# Nanobody design against a Veillonella DUF3343 domain-containing protein

The target was a DUF3343 domain-containing protein from Veillonella, possibly a single domain of it.

Target sequence: MLTTKPTLIITFPTTTQTMAAERCCEHHHLPGRLVPIPAILSAGCGLSWAADPSDKEGLLRAFADDGITYETVTVIDL

Starting nanobody, numbered sequentially: EVQLVESGGGLVQTGDSLRLSCAASGSSSGNQIMAWFRQAPGKQRELVARVRDDGSTYYADFAKVRFTISRDTAKQTVYLQMSSLRPEDTAVYYCAVLNDEGQYWGQGTQVTVSS

The predicted pose of the binder on its target:
């Protein structure tokens, strides 16, 4: 039995965009939460947005509509 | 730029309450998000709660009932009131601040809940 599951991770080029994404999700009742960027994706420090992979299209559409620039969009097992 | 000083951790018993504090200094533009994360041994660091400069809050599911985040904007301090503590709440709790200059982390404060 696996203890990990596929998780959508969205990263952003700046902290300002990360905060904007979190605000966007709250205002639009979109799923997800802030998580530290998984080490497999980046050696640097930072926060990313984690959500269920099925929510990808809705999240990316909302970010685009609000002018939020995202950097990496990927699914990894967490 | 921003320096974070955490306090309030310690050893407590199941059912006890504990209040964590984190004071931020050095920010010229104010801290737009103040948050608490936690990391148990062998687990990934996870969000506990965050509060924005407009006062809005978000809580992880495990925290919604038992924990309360608040901030004192004048002191640039964020608090985490933890109630009904359980052994699974044992972790290092980290304060985090996000602002226009970047993100900043405290050194962490240990919370240990014995049965």
């Amino acid at each position: 039995m696996l203890t990990t599951k596929p998780t959508l991770i969205i990263t952003f080029p700046t902290t300002t965009q990360t905060m904007a994404a979190e605000r966007c999700c709250e205002h639009h009742h979109l799923p997800g939460r802030l998580v530290p960027i998984p080490a497999i994706l980046s050696a640097g420090c930072g926060l990313s947005w984690a959500a269920d992979p099925s929510d990808k299209e809705g999240l990316l559409r909302a970010f685009a509509d609000d002018g939020i620039t995202y950097e990496t969009v990927t699914v990894i097992d967490l | 730029e921003v320096q974070l000083v955490e306090s309030g951790g310690g050893l407590v018993q199941t059912g006890d309450s504990l209040r964590l504090s984190c004071a931020a200094s050095g920010s010229s533009s104010g801290n737009q998000i103040m948050a608490w994360f936690r990391q148990a041994p062998g687990k990934q660091r996870e969000l506990v709660a965050r509060v924005r400069d407009d006062g809005s809050t978000y809580y992880a599911d495990f925290a919604k009932v038992r924990f309360t985040i608040s901030r004192d904007t004048a002191k640039q301090t964020v608090y985490l009131q933890m109630s009904s503590l359980r052994p699974e709440d044992t972790a290092v709790y980290y304060c985090a601040v996000l602002n226009d200059e970047g993100q900043y982390w405290g050194q962490g404060t240990q919370v240990t809940v014995s049965s």

All structures and effects on binding described here were computational predictions, not measurements.

## Round 1: R52→K

After R52→K, the binder was predicted to hold the target far more loosely than the working design, which at this point was the starting nanobody. In CDR2, R52 had formed salt bridges with the target's helical E22 and E26 and lain against its R23, despite their like charges. The lysine variant could not be placed reliably on the target. Lysine kept the charge, so arginine's longer reach and flat guanidinium group probably mattered too. R52 stayed.

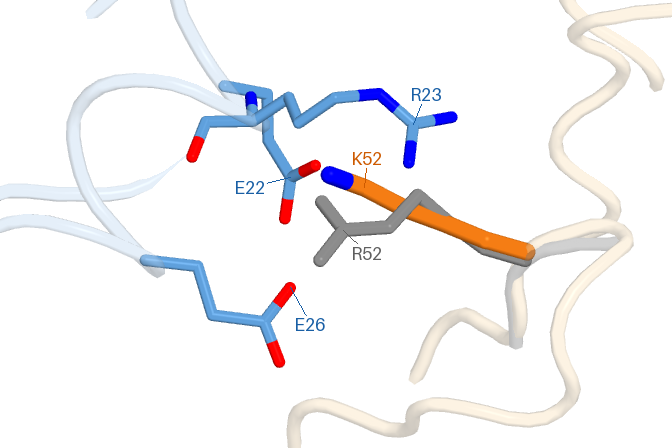
R52→K laid onto the earlier pose, with the old side chain in gray, the new one in orange and target E22, R23 and E26 in blue. Dashes in these pictures mark polar contacts in a single prediction; the text goes by what most predictions agree on, which may be fewer bonds.

## Round 2: Q32→Y

Carrying Q32→Y, the binder was severely impaired in predicted binding relative to the working design. Q32, in CDR1, had rested against M19 on the target's helix. With tyrosine, no dependable binding position emerged. A rigid ring may have been too bulky where a flexible glutamine had fitted, though no clash was established. The edit was dropped.

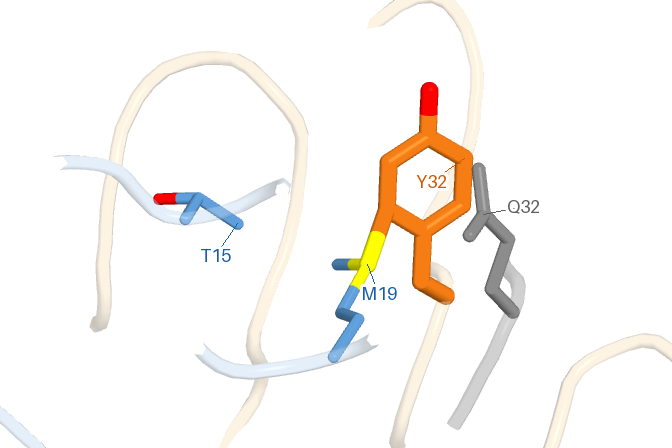
Q32→Y with target T15 and M19.

## Round 3: Y58→R

Predicted binding with Y58→R improved greatly. The CDR2 tyrosine had only brushed the target's G32 and R33, whereas arginine donated a hydrogen bond to the backbone of G32, in a loop. Elsewhere, binder R52 gained a hydrogen bond to the backbone of target M19, and binder D100 gained one to target T16.

A long, flexible donor apparently suited this spot, and its positive charge may have complemented the target's nearby E22 and E26. This variant became the working design.

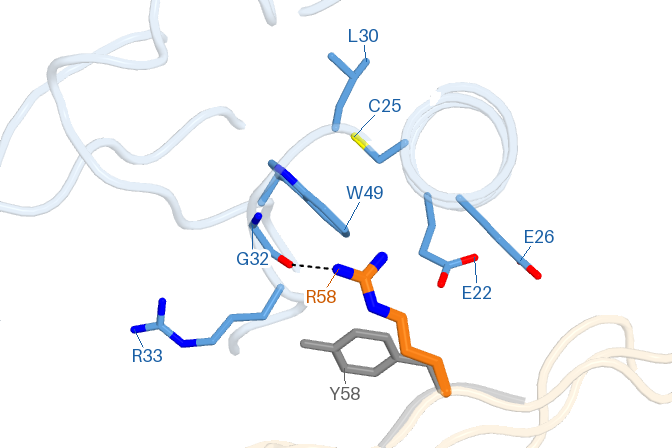
Y58→R with surrounding target residues, including E22, E26, G32 and R33.

## Round 4: R52→G

With R52→G, the binder was expected to bind far less avidly than the working design. R52 had bridged to target E22, hydrogen-bonded to the M19 backbone and lain along R23. Glycine, with no side chain, only grazed M19.

The binder also shifted. Its Q32 left target M19, its R45 left P36, and its R50 lost the salt bridge to E26. New contacts from binder N31, R58 and D100 to target T16, E22 and T14, respectively, did not compensate. R52 seemed to help position the whole interface and was retained.

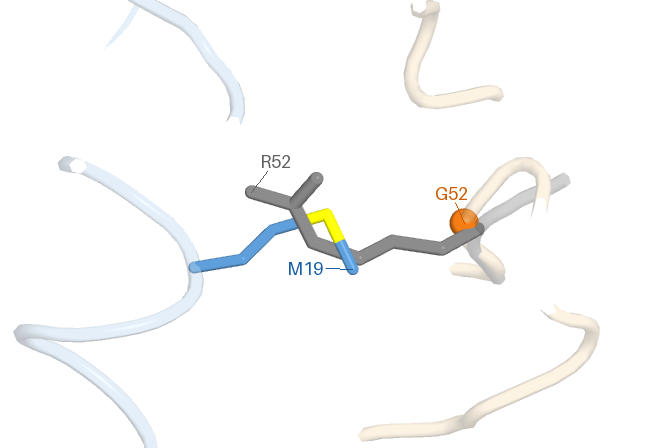
R52→G with target M19, the old binder laid onto the new pose.

## Round 5: L98→F

The predicted change in binding for L98→F was a large decrease. L98, in CDR3, had nestled among T15 and M19 of the target's helix and L47 of a strand. The phenylalanine variant had no trustworthy bound arrangement. Both side chains are hydrophobic, which suggested that this patch was selective about size and shape. The working design kept its leucine.

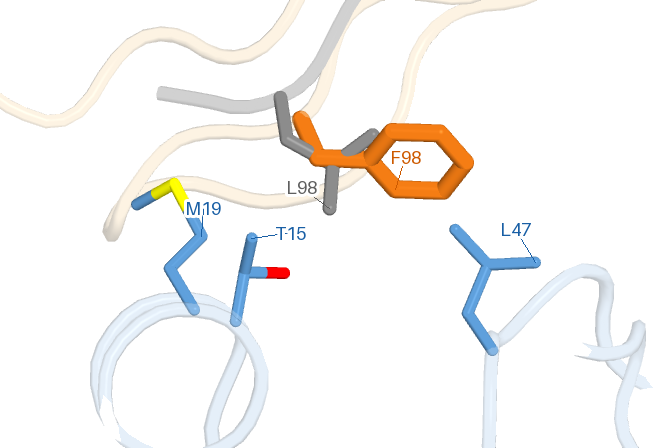
L98→F laid onto the earlier pose, with target T15, M19 and L47.

## Round 6: L98→Y

After L98→Y, the binder's modelled grip was much looser than that of the working design. Leucine's contacts with target T15, M19 and L47 gave way to an uncertain placement of the binder. Tyrosine brought the same ring as phenylalanine plus a hydroxyl, which would probably be costly to bury in a largely nonpolar patch. It was not adopted.

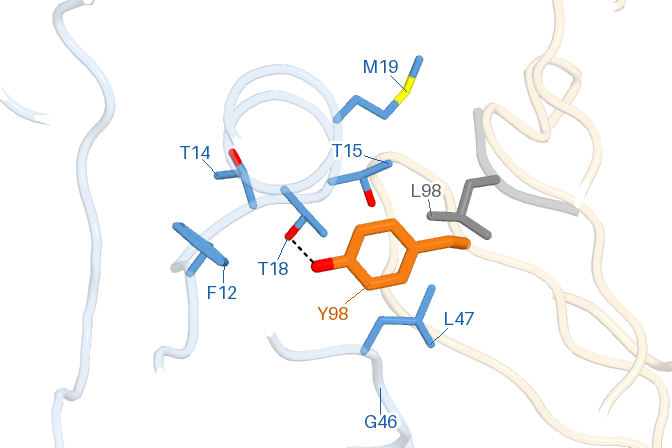
L98→Y with neighboring target residues, including T15, T18, M19 and L47.

## Round 7: S28→I

Carrying S28→I, the binder was essentially unchanged in predicted binding. Neither serine nor isoleucine at this CDR1 position touched the target consistently, so the added hydrophobic surface had no partner. Binder Q32 lost its contact with target M19 at no evident cost, suggesting that this contact was dispensable. The working design kept S28.

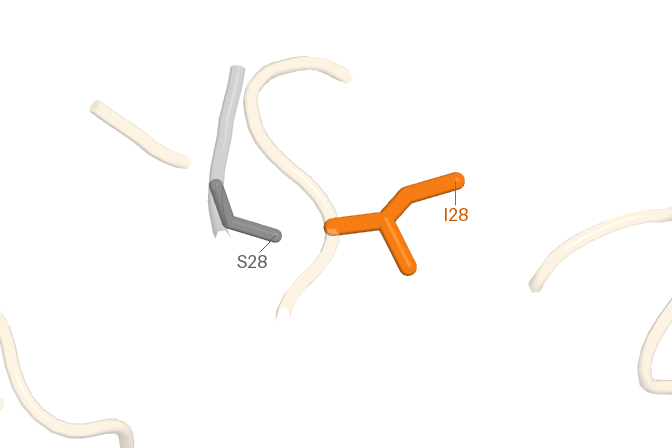
S28→I, with no target residue near enough to be drawn.

## Round 8: R52→Y

Computed binding with R52→Y worsened sharply. Arginine had supplied a salt bridge to target E22, a hydrogen bond to the M19 backbone and contact along R23. How the tyrosine variant would sit remained unresolved. Tyrosine offered bulk and a hydrogen-bond donor but no positive charge, and, like lysine and glycine, it presumably could not reproduce arginine's combination of interactions. R52 remained.

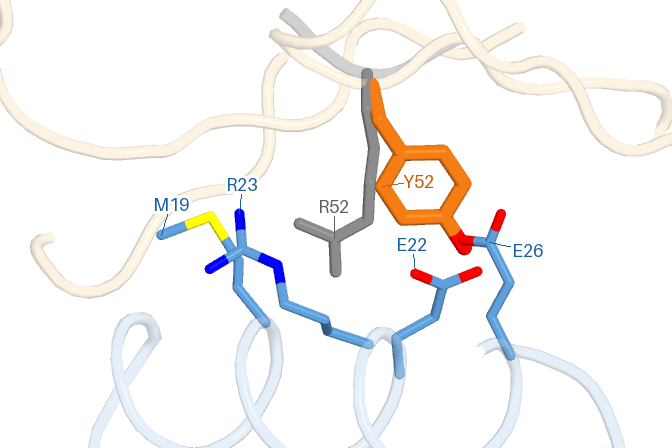
R52→Y laid onto the earlier pose, with target M19, E22, R23 and E26.

## Round 9: L98→T

With L98→T, the binder was predicted to bind much less avidly than the working design, and no convincing complex was obtained. Threonine is shorter and more polar than leucine and probably could not span target T15, M19 and L47. Since larger residues had also fared badly, the patch appeared to need a close fit. The edit was discarded.

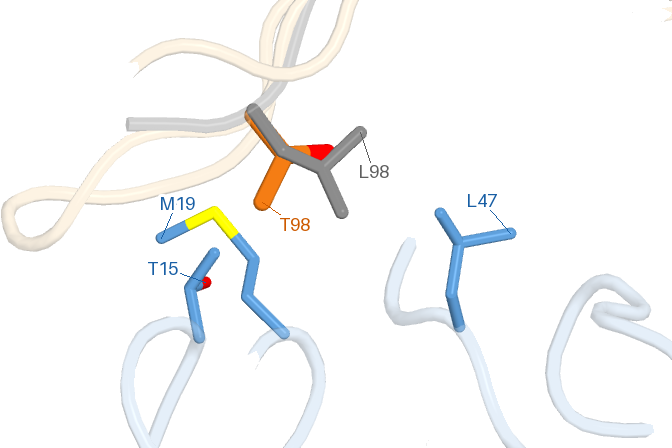
L98→T laid onto the earlier pose, with target T15, M19 and L47.

## Round 10: Q103→E

For Q103→E, the computed change in binding was an increase. In CDR3, Q103 had lain against the target's loop residue G46 and hydrogen-bonded to the backbone of C45 and L47. Glutamate kept the G46 contact and bonded to the backbone of G46 and L47.

The two side chains are nearly the same shape, but a carboxylate is a stronger hydrogen-bond acceptor and may have better suited the backbone NH groups along this stretch. The working design now carried Y58→R and Q103→E.

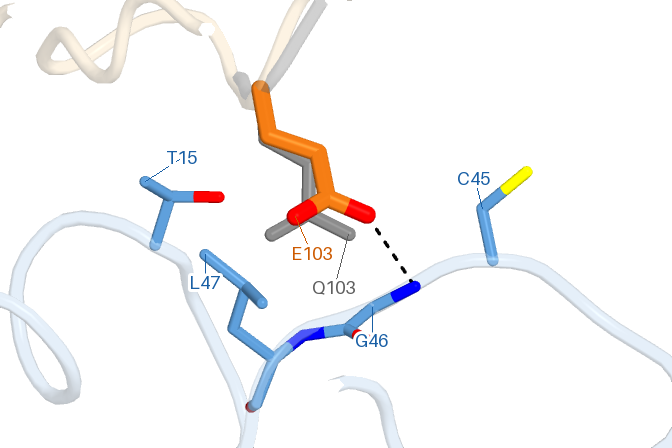
Q103→E with target T15, C45, G46 and L47.

## Round 11: D100→M

After D100→M, the binder was expected to hold on far more loosely than the working design. D100, in CDR3, had hydrogen-bonded to T16 on the target's helix, while methionine made only glancing contact with it. Trading a short polar partner for a long nonpolar chain seemed to sacrifice that bond for very little packing. D100 stayed.

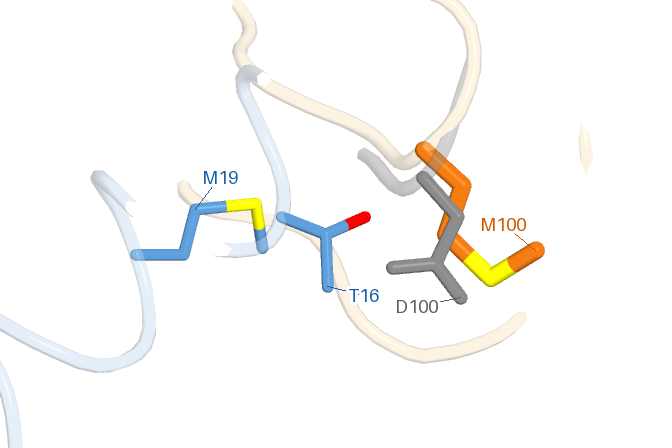
D100→M with target T16 and M19.

## Round 12: L98→H

Carrying L98→H, the binder was heavily impaired in computed binding compared with the working design. Leucine had still been contacting target T15, M19 and L47, but the histidine variant could not be positioned with any certainty. A flat, polar ring was probably a poor match for these side chains in both shape and chemistry. Leucine was retained.

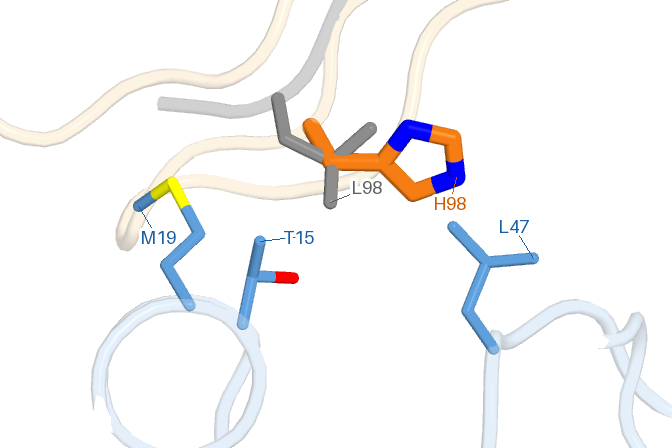
L98→H laid onto the earlier pose, with target T15, M19 and L47.

## Round 13: R52→Y

Predicted binding with R52→Y, this time in the working design containing E103, again worsened greatly. Arginine's contacts with target M19, E22 and R23 were given up, and no reliable arrangement replaced them. The gain in CDR3 apparently could not make up for removing arginine from CDR2. The edit was again rejected.

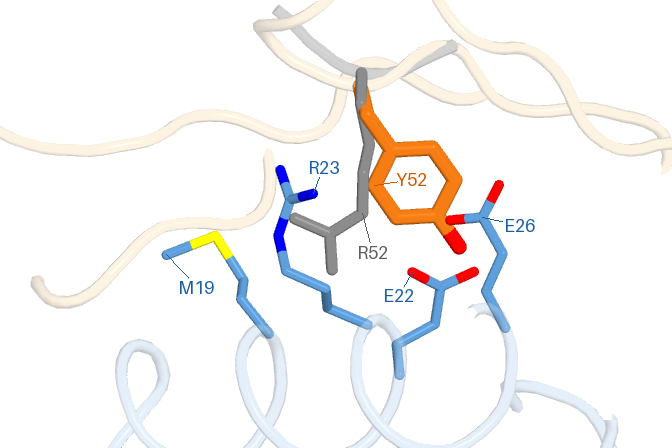
R52→Y laid onto the preceding design's pose, with target M19, E22, R23 and E26.

## Round 14: D100→I

With D100→I, the modelled binder bound far less avidly than the working design. Isoleucine skimmed target T15, T16 and M19 but could not replace aspartate's hydrogen bond to T16. A branched and an unbranched hydrophobic residue had now both fared poorly, pointing to a need for a polar partner here. D100 was kept.

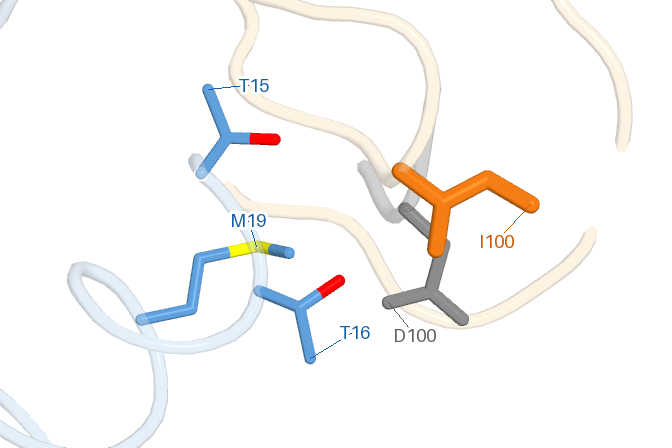
D100→I with target T15, T16 and M19.

## Round 15: I33→K

The predicted effect of I33→K on binding was a steep decrease. I33, in CDR1, had sat against target M19, and the lysine variant yielded no credible binding geometry. Although target E22 was nearby, putting a charge beside methionine probably cost more than any attraction to the glutamate returned. The working design kept I33.

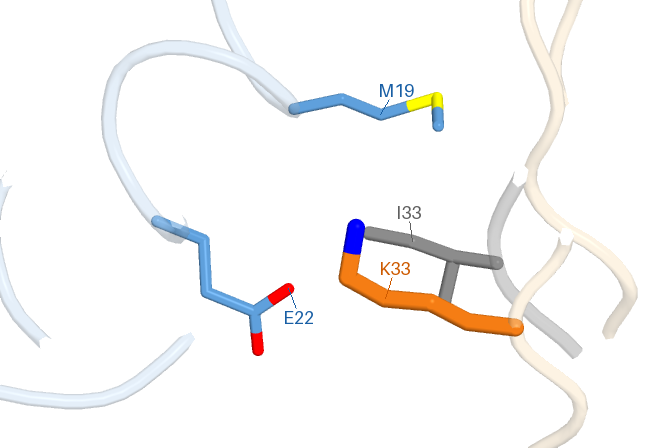
I33→K with target M19 and E22.

## Round 16: R50→L

After R50→L, the binder was predicted to hold the target more tightly than the working design did. R50, in CDR2, had leaned against target E22 and formed salt bridges with E22 and E26. Leucine kept only the packing against E22.

The neighboring arginines rearranged. Binder R58 settled against target E22 and hydrogen-bonded to its backbone. Binder R52 came to lie against E26, giving up its hydrogen bond to the M19 backbone and its packing with R23. Three arginines may have been too many around two glutamates, so removing this one could have eased crowding and repulsion. R50→L joined the working design.

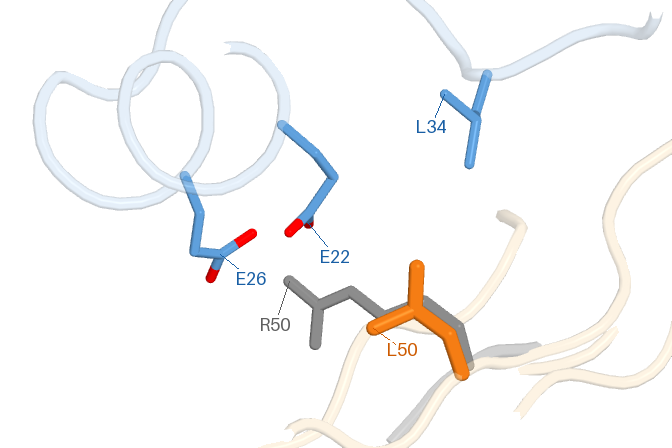
R50→L with target E22, E26 and L34.

## Round 17: D53→V

Carrying D53→V, the binder was about level with the working design in predicted binding. D53, in CDR2, had formed a salt bridge with target R23, whereas valine made no lasting contact. Meanwhile, the backbone of binder N99 and G102 gained hydrogen bonds to target T15, and binder L98 lost contact with T15. The salt bridge may have been worth little, or these changes may have offset its loss. The edit was not carried forward.

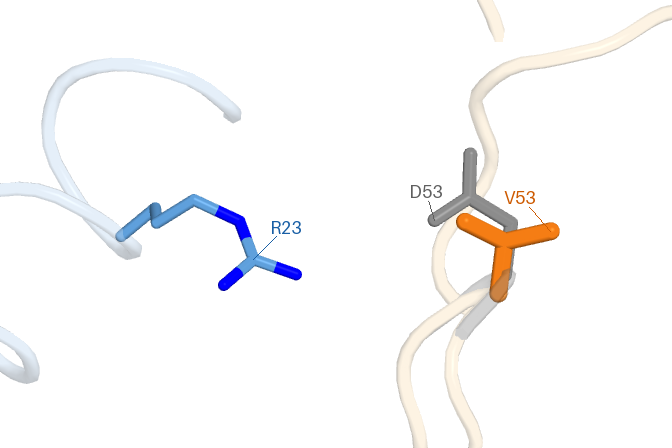
D53→V with target R23.

## Round 18: R58→W

Computed binding with R58→W worsened drastically. By now R58 formed salt bridges with target E22 and E26, lay against E22 and hydrogen-bonded to its backbone. The tryptophan variant could not be placed reliably. Together with the original tyrosine, this suggested that a neutral aromatic residue could not stand in for a flexible, charged donor here. R58 stayed.

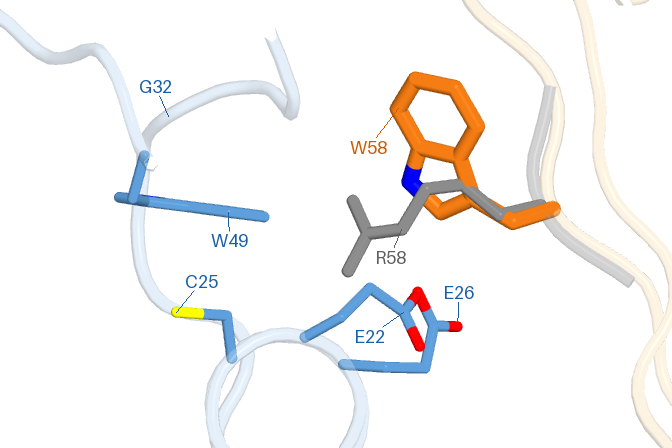
R58→W laid onto the earlier pose, with target E22, C25, E26, G32 and W49.

## The resulting design

The best design came from round 16 and combined R50→L, Y58→R and Q103→E. It was predicted to bind far better than the starting nanobody, and its interface was modelled with confidence.

Final sequence: EVQLVESGGGLVQTGDSLRLSCAASGSSSGNQIMAWFRQAPGKQRELVALVRDDGSTRYADFAKVRFTISRDTAKQTVYLQMSSLRPEDTAVYYCAVLNDEGEYWGQGTQVTVSS

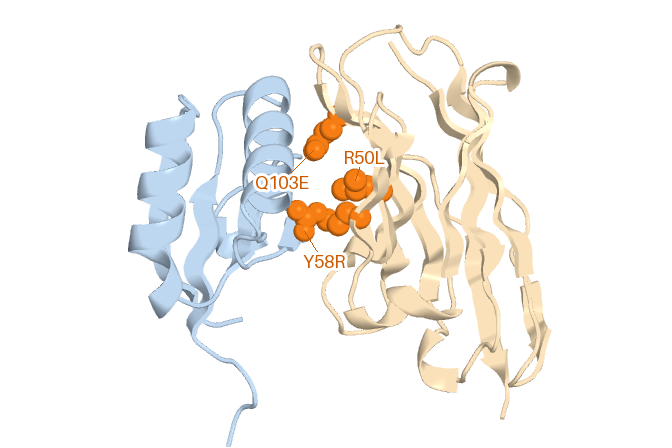
The whole final complex, with the target in pale blue, the binder in pale orange and side chains that differ from the start as orange spheres.

## What this target wanted from a binder

At the target's acidic E22 and E26, the predictions favored arginines at binder positions 52 and 58, with leucine preferred over a third arginine at 50. Lysine, glycine and tyrosine were poor choices at 52, as were aromatic residues at 58.

Around target T15, M19 and L47, they favored aliphatic side chains: leucine at binder position 98, against all three, and isoleucine at 33, against M19. Rings or threonine at 98, lysine at 33 and tyrosine at 32 were best avoided. Binder N31 also met target M19 in the final model, and framework F37 and R45 met target L47 and P36, but these positions were not varied.

The predictions also favored two acidic hydrogen-bond acceptors in CDR3: aspartate at 100 for target T16, where hydrophobic replacements were costly, and glutamate at 103 for the target backbone around G46. Binder positions 28 and 53 each tolerated a hydrophobic replacement without a predicted gain.